Student: The target is Gp15 from Listeria, and the binder is an antibody Fv with a heavy chain (HC) and a light chain (LC), each numbered sequentially.
Target sequence: MAADEFMYDANEVQTVRDGVTLFGFGDGDMVKGSRDSNRAEAKVDAQGFGTMSKNNNSLGTVTVTISASSPCYPQLVKDAKAGKIAPLWVHHKKEFFGGTKAFIEKDPDVSYGKESGQRDFVFKILDYDHDFNS
Starting binder sequence: VH: EVQLVQSGAEVKKPGESLRISCKGSGYTSDDYLDTWVRQMPGKGLEWMGRINPNNGITNYSPSFQGHVTISADKSISTAYLQWSSLKASDTAMYYCARQDMRRWLTMEYWGQGTLVTVSS VL: DIQMTQSPSSLSASVGDRVTITCRASQSVGDYLNWYQQKPGKAPKLLIYAADDLQSGVPSRFSGSGSGTDFTLTISSLQPEDFATYYCQQNKGNKPITFGQGTKVEIK

Backbone model:
Amino acid sequence: MAADEFMYDANEVQTVRDGVTLFGFGDGDMVKGSRDSNRAEAKVDAQGFGTMSKNNNSLGTVTVTISASSPCYPQLVKDAKAGKIAPLWVHHKKEFFGGTKAFIEKDPDVSYGKESGQRDFVFKILDYDHDFNS
Amino acid sequence: EVQLVQSGAEVKKPGESLRISCKGSGYTSDDYLDTWVRQMPGKGLEWMGRINPNNGITNYSPSFQGHVTISADKSISTAYLQWSSLKASDTAMYYCARQDMRRWLTMEYWGQGTLVTVSS
Amino acid sequence: DIQMTQSPSSLSASVGDRVTITCRASQSVGDYLNWYQQKPGKAPKLLIYAADDLQSGVPSRFSGSGSGTDFTLTISSLQPEDFATYYCQQNKGNKPITFGQGTKVEIK
């Protein structure tokens, strides 16, 4: 019998960019994702009749937060400059989110202080999916 | 049905070059990696490396870096494993496998294997 | 690199026996550990992924457990078709993929 995981371990989250696992995350949140649009919209016509219309826009956003000292950081900067479209998938247990057509929409803000900073790469996902493996 | 079909057995001499192939069918997704695994006679499984056929990026096991070349031709759904100069120690069974990047990168699908024999 | 060590290297068992195989990683792999079965002359077959998840089509007598560095594959009641070699494999992703050296399960 497969048992559900009752304990969260951030080391069990795997972020895969184009078949390569990213590492060297900072101390905070590593990665987050969301669909940009609602799946459906409700409307009420002039006579008070309610309808639902589906929104087929599958655009999503995944933010990946990498330490400025991460060995992965220079390659992500190169990918952003090239406009690379490639898969980005995030896994934890059976849960996954991301998509096959991901590009870096926004370069991270760059700052230098007393400590090594974090770099947020905002990926736009053209075919965003969030589901569980069976 | 997903299938991986490898090229036939090879008998070679030390110093010769060789390229073996692994052709896939039944896939409808571009979200896979082509992987090669060596099994020496009577020994266990050794991961050699993998390639993303969409962009040509490879990752090699340190034990095989510089000893083999992994390549792919996406237009015919085929991955290749190549030696420029075979050694007797390259005598082994070679498997290809495919991993779905969205399914934990597990080696769910395997080819039937290609036996390579290198002897004088 | 992450070394994977299986115990035992081989074992002899009878049909109906409960069989336990262990796998130890040199550093934590979380639950990114897979189990494969290989019969002579055949390609490996995926049995268990993510430490304890049963691959589709694999009999329920197979189960996996563990996380971090210590993992176990269990066959609750050994069947004639289960005599094979079993491999663990880590796929944490920040280090090269590695397999255990294998455990051969033989007829007693």
């Amino acid at each position: 019998m497969a048992a559900d995981e009752f304990m969260y371990d951030a080391n069990e989250v795997q972020t895969v960019r184009d078949g390569v696992t990213l590492f060297g995350f900072g101390d905070g949140d590593m990665v987050k994702g969301s669909r940009d649009s609602n799946r459906a919209e409700a409307k009420v016509d002039a006579q008070g009749f309610g309808t639902m219309s589906k929104n087929n826009n599958s655009l999503g956003t995944v933010t990946v937060t990498i330490s400025a000292s991460s060995p992965c950081y220079p390659q992500l900067v190169k990918d952003a400059k090239a406009g690379k479209i490639a898969p980005l998938w995030v896994h934890h247990k059976k849960e996954f989110f991301g998509g096959t057509k991901a590009f870096i929409e926004k370069d991270p803000d760059v700052s230098y202080g007393k400590e090594s900073g974090q770099r947020d790469f905002v990926f736009k996902i053209l075919d965003y999916d969030h589901d569980f493996n069976s | 049905e997903v299938q991986l079909v490898q090229s036939g057995a090879e008998v070679k001499k030390p110093g010769e070059s060789l390229r073996i192939s692994c052709k896939g069918s039944g896939y409808t997704s571009d979200d896979y990696l082509d992987t090669w695994v060596r099994q020496m006679p009577g020994k266990g499984l050794e991961w050699m490396g993998r390639i993303n056929p969409n962009n040509g990026i490879t990752n090699y096991s340190p034990s095989f870096q510089g000893h083999v070349t992994i390549s792919a031709d996406k237009s015919i759904s085929t991955a290749y494993l190549q030696w420029s100069s075979l050694k007797a120690s390259d005598t082994a069974m070679y498997y290809c496998a495919r991993q779905d990047m969205r399914r934990w990168l597990t080696m769910e699908y395997w080819g039937q294997g290609t036996l390579v024999t290198v002897s004088s | 690199d992450i070394q994977m060590t299986q115990s035992p290297s081989s074992l002899s068992a009878s049909v109906g026996d409960r069989v336990t195989i262990t796998c130890r990683a040199s550093q934590s792999v979380g639950d990114y550990l897979n189990w494969y079965q290989q019969k002579p002359g055949k390609a490996p077959k995926l049995l268990i992924y993510a430490a304890d998840d049963l691959q589709s089509g694999v009999p329920s007598r197979f189960s996996g457990s563990g996380s971090g560095t210590d993992f176990t594959l269990t066959i609750s009641s050994l069947q004639p078709e289960d005599f094979a070699t079993y491999y663990c494999q880590q796929n944490k992703g920040n280090k090269p993929i590695t397999f255990g050296q294998g455990t051969k399960v033989e007829i007693k």
Nobody has measured binding here; every structure and ranking we discuss is computed by a structure prediction model. The first mutant combines HC N55Y in CDR-H2, HC R102K in CDR-H3 and LC N91L in CDR-L3. How does it fare?

Tutor: It ranks lower than the starting design, which stays the running best. There, HC N55 hydrogen-bonds to target D18, HC R102 packs on W89 and F96 and forms a salt bridge with D129, and the backbone of LC N91 hydrogen-bonds to Q14. The model finds no reliable placement for the mutant, so its new contacts can't be read, and the blame can't be divided among the three.

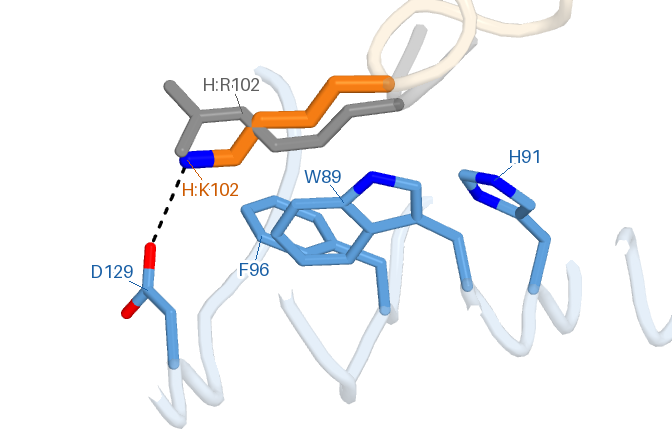
HC R102K near target W89, H91, F96 and D129, with the old side chain gray, the new one orange and the target residues blue. Dashes in these pictures mark polar contacts in a single prediction; some don't hold up in repeat predictions, and the text doesn't count them.

Student: Next, from the same start: HC D31E in CDR-H1, LC Y32N in CDR-L1 and LC D52I in CDR-L2?

Tutor: This one also ranks lower, and the start is kept. HC D31 hydrogen-bonds to target W89 and packs on T100; LC Y32 packs on E12 and Q14 and hydrogen-bonds to their backbone; LC D52 has no steady contact. HC D31E keeps the negative charge, while LC Y32N gives up an aromatic ring, which may cost packing. With the pose again unreliable, that remains a guess.

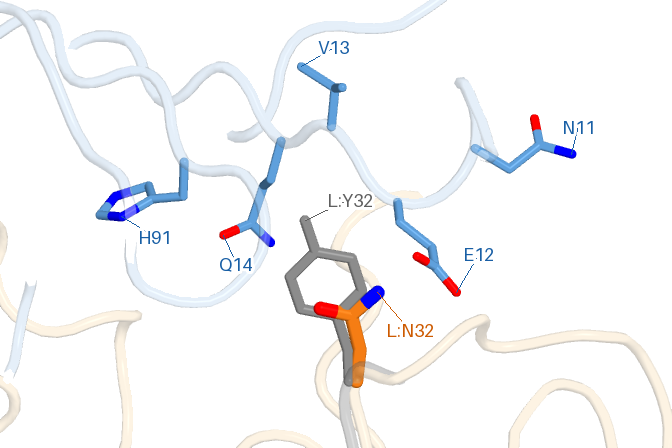
LC Y32N, laid onto the earlier design's pose, near target N11, E12, V13, Q14 and H91.

Student: And HC R50Y in CDR-H2 with HC M101T in CDR-H3?

Tutor: The pair ranks lower, so the start remains the running best. HC R50 hydrogen-bonds to the backbone of target G19. HC M101 packs on D18, G19 and P87, and its backbone hydrogen-bonds to H91. Threonine is smaller and more polar than methionine, so it probably offers less nonpolar surface, but the model settles on no trustworthy pose and the two substitutions aren't separated.

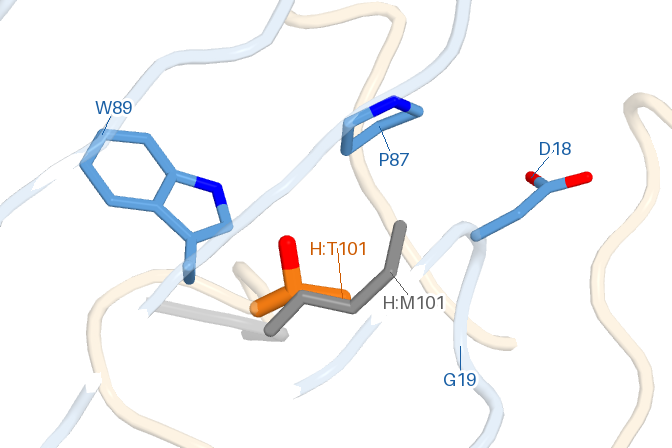
HC M101T near target D18, G19, P87 and W89.

Student: Now a single substitution, HC W104G in CDR-H3. That tryptophan packs on target H92 and K93 and hydrogen-bonds to the backbone of K93.

Tutor: It ranks higher and becomes the running best, even though G104 makes only slight contact with target Q14 and H91. Nearby, HC D31 gains packing on P87 and a hydrogen bond to T100, and HC M101 gains packing on V16 but loses its backbone hydrogen bond to H91. Perhaps removing the bulky ring lets its neighbours settle better.

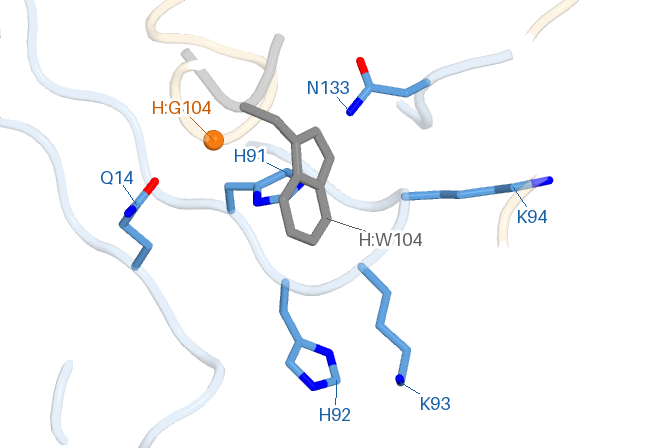
HC W104G near target Q14, H91, H92, K93, K94 and N133.

Student: On that background, what does LC Y49H do? It is a framework position, where the tyrosine hydrogen-bonds to the backbone of target S134.

Tutor: The mutant ranks higher, so H49 is carried forward. The S134 hydrogen bond gives way to packing on target H91, plausibly a good match between two aromatic rings. Elsewhere, LC D52 gains a salt bridge with K93, while LC D31 comes close to D9, a like charge.

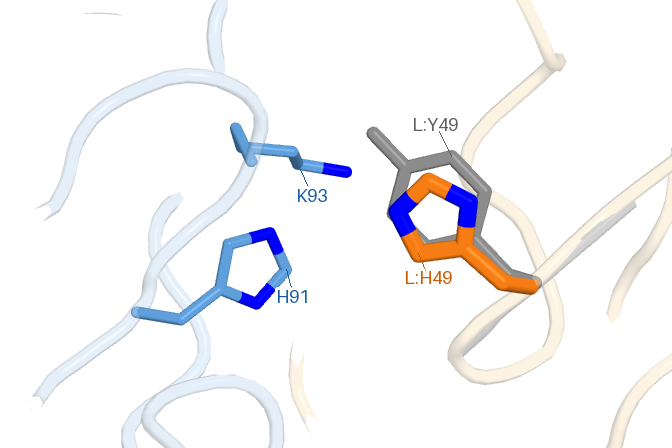
LC Y49H near target H91 and K93, with the old binder laid onto the new pose.

Student: Then three together: HC R103Y in CDR-H3, LC Y32F in CDR-L1 and LC D53V in CDR-L2?

Tutor: Together they rank higher and form the new running best. HC R103 packs on and hydrogen-bonds to target N133; Y103 packs on N133 and also F96. LC Y32 packs on Q14 and T21, F32 on E12, V13 and Q14. LC D53 packs on K93, V53 on both K93 and K94. LC H49 also gains a hydrogen bond to the backbone of K93. The added nonpolar surface may help, but no single substitution can claim the gain.

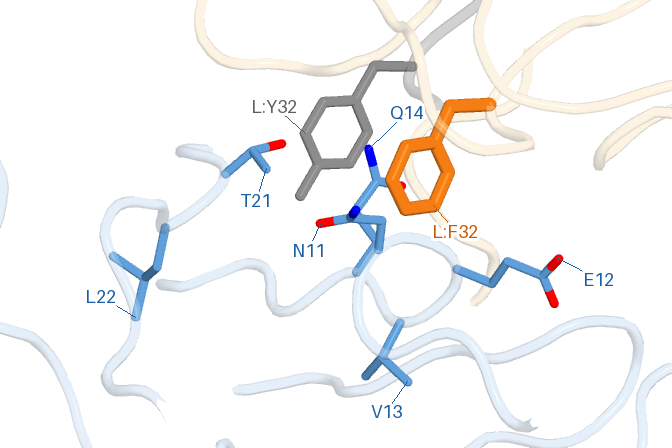
LC Y32F near target N11, E12, V13, Q14, T21 and L22.

Student: What about HC N55D in CDR-H2 with LC V53Y in CDR-L2?

Tutor: That mutant ranks far lower and is dropped. HC N55 hydrogen-bonds to target D18, whereas D55 sets a second negative charge beside it, a likely source of repulsion. LC Y53 still packs on K93 and K94, yet LC H49 and LC A50 lose their hydrogen bonds to K93. The two effects can't be separated.

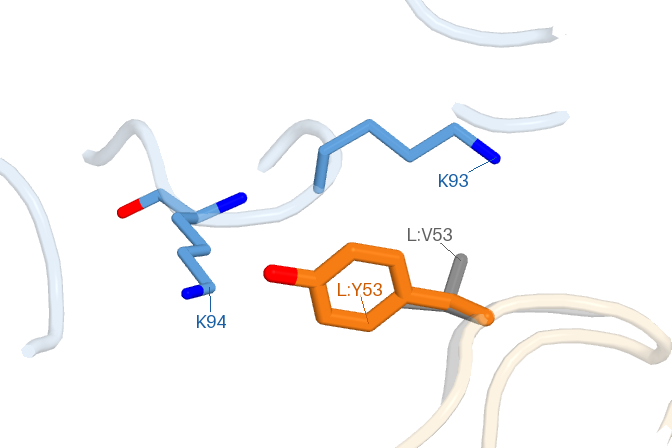
LC V53Y near target K93 and K94, with the old binder laid onto the new pose.

Student: And LC G93I alone, in CDR-L3, where the glycine only grazes target T21?

Tutor: It ranks lower, and G93 stays. I93 packs on target T21 and F23, but LC F32 loses V13 and LC N91 loses its backbone hydrogen bond to Q14. The new packing perhaps comes at its neighbours' expense.

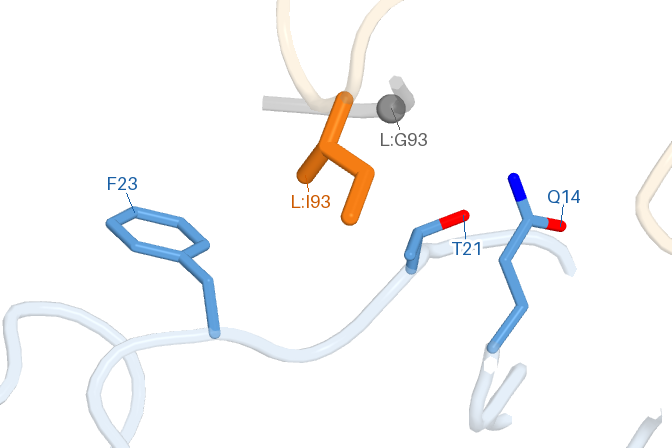
LC G93I near target Q14, T21 and F23.

Student: Try HC M101Q and HC Y103I, both in CDR-H3, with LC D31S in CDR-L1.

Tutor: The ranking is about the same, so the running best is unchanged. HC Q101 keeps target V16 and G19, adding a hydrogen bond to the G19 backbone, but loses D18 and P87. HC I103 swaps F96 for H91 and keeps N133. LC S31 gives up a salt bridge with K93 but also a like charge near E12; those charge effects may roughly cancel.

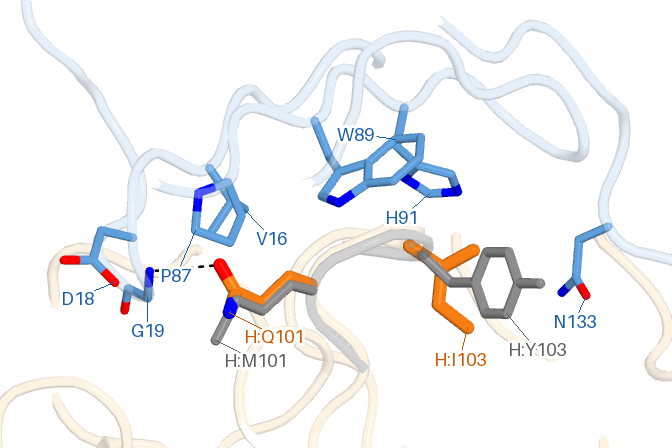
HC M101Q and HC Y103I near target V16, D18, G19, P87, W89, H91, F96 and N133.

Student: HC Y103L and HC L105V in CDR-H3, plus LC G93P in CDR-L3?

Tutor: This mutant ranks far lower and is set aside. HC L103 still packs on target F96 and N133, and LC P93 packs on T21. HC L105 packs on V16, but the shorter V105 only brushes Q14, which suggests lost nonpolar contact. That fits the drop without proving which substitution causes it.

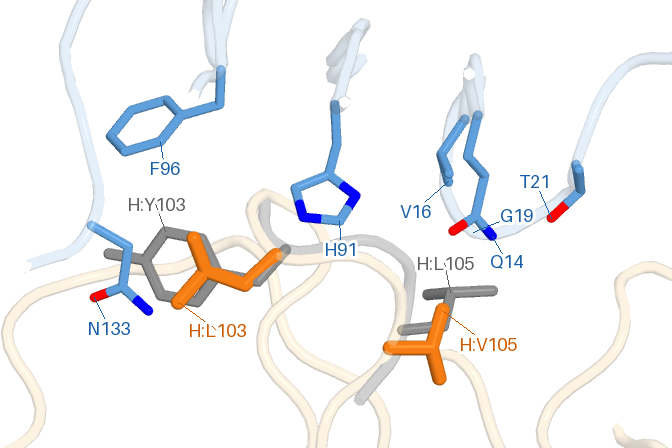
HC Y103L and HC L105V near target Q14, V16, G19, T21, H91, F96 and N133.

Student: Back to CDR-H2, with HC N55H alone?

Tutor: No real change: it ranks about the same, and N55 is retained. Both side chains hydrogen-bond to target D18, so a polar partner for that acid is probably what matters.

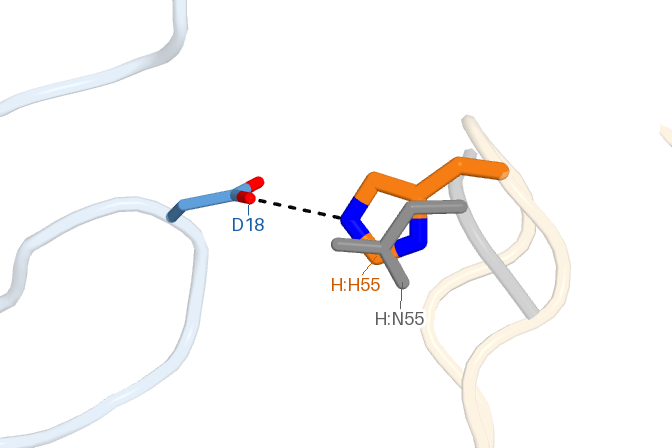
HC N55H near target D18.

Student: How about HC Y103R and HC G104Y in CDR-H3 with LC F32W in CDR-L1?

Tutor: Far lower in rank, so the running best stands. HC R103 trades target F96 for a hydrogen bond to N133. HC Y104 gains H91 and K93, and LC W32 gains H91 and the N11 backbone but loses V13. Meanwhile HC D31 loses its T100 hydrogen bond. Added bulk may disturb the surroundings, though the three changes can't be told apart.

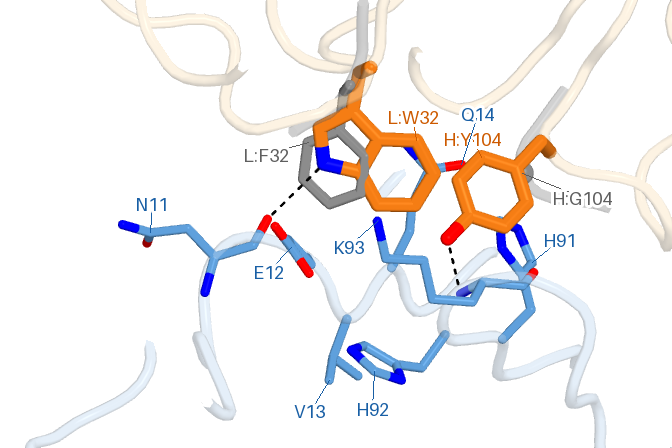
LC F32W and HC G104Y near target N11, E12, V13, Q14, H91, H92 and K93.

Student: And HC G104W by itself, restoring the original tryptophan?

Tutor: It ranks lower, and G104 stays. W104 packs on target H91, K93, K94 and N133 and hydrogen-bonds to H91, but HC D31 loses its hydrogen bonds to W89 and T100. Again, the large ring seems to cost its neighbours more than it gains.

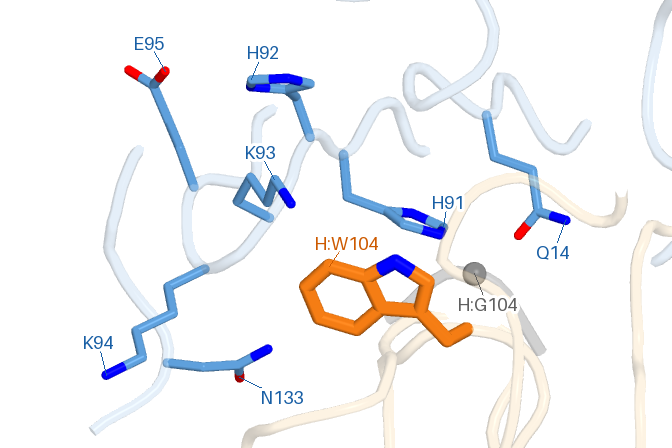
HC G104W near target Q14, H91, H92, K93, K94, E95 and N133.

Student: Now LC G93I again, this time with LC K95P, also in CDR-L3. K95 has no steady target contact.

Tutor: The pair ranks higher and becomes the running best. I93 packs on target F23 and P95 on V20, a plausible nonpolar match. HC R50 gains the G19 backbone and LC K92 a backbone hydrogen bond to T21, while HC N52 and HC N55 lose D18. Since I93 alone ranks lower, P95 makes the difference in its presence; P95 alone is untested.

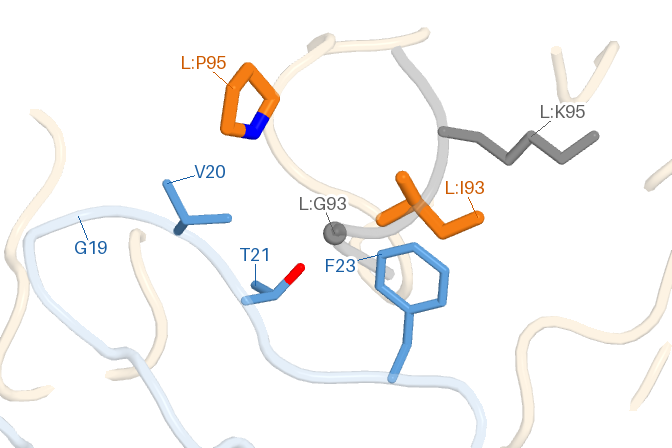
LC G93I and LC K95P near target G19, V20, T21 and F23.

Student: So which design is best overall?

Tutor: This last one, which ranks far higher than the start and has a confident predicted interface. It carries HC R103Y and W104G, and LC Y32F, Y49H, D53V, G93I and K95P.
Final binder sequence: VH: EVQLVQSGAEVKKPGESLRISCKGSGYTSDDYLDTWVRQMPGKGLEWMGRINPNNGITNYSPSFQGHVTISADKSISTAYLQWSSLKASDTAMYYCARQDMRYGLTMEYWGQGTLVTVSS VL: DIQMTQSPSSLSASVGDRVTITCRASQSVGDFLNWYQQKPGKAPKLLIHAADVLQSGVPSRFSGSGSGTDFTLTISSLQPEDFATYYCQQNKINPPITFGQGTKVEIK

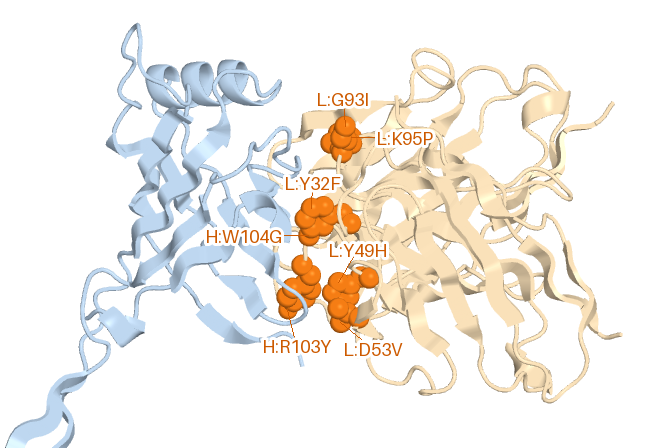
The whole final complex, with the target pale blue, the binder pale orange and the side chains that differ from the start as orange spheres.

Student: What does this target want from a binder?

Tutor: The predictions favor a heavy chain with D31 hydrogen-bonding to target W89 and T100, and nonpolar or aromatic side chains at 101, 102, 103 and 105. R102 packs on W89 and F96, Y103 on H91, F96 and N133, and L105 on V16 and G19. Position 101 looks tolerant, since glutamine appears in a mutant of equal rank. Position 104 is clearest: glycine beats tryptophan on two backgrounds. At 55, asparagine or histidine serves equally, while an acid beside D18 is best avoided, though that evidence comes from a pair.

On the light chain, they favor F32 against V13 and Q14, H49 against H91, and V53 against K93 and K94; F32 and V53 arrive together, so their separate worth is unknown. In CDR-L3, I93 is favored only with P95, facing F23 and V20. Above all, more contact at one residue doesn't guarantee a higher rank, so check what its neighbours lose.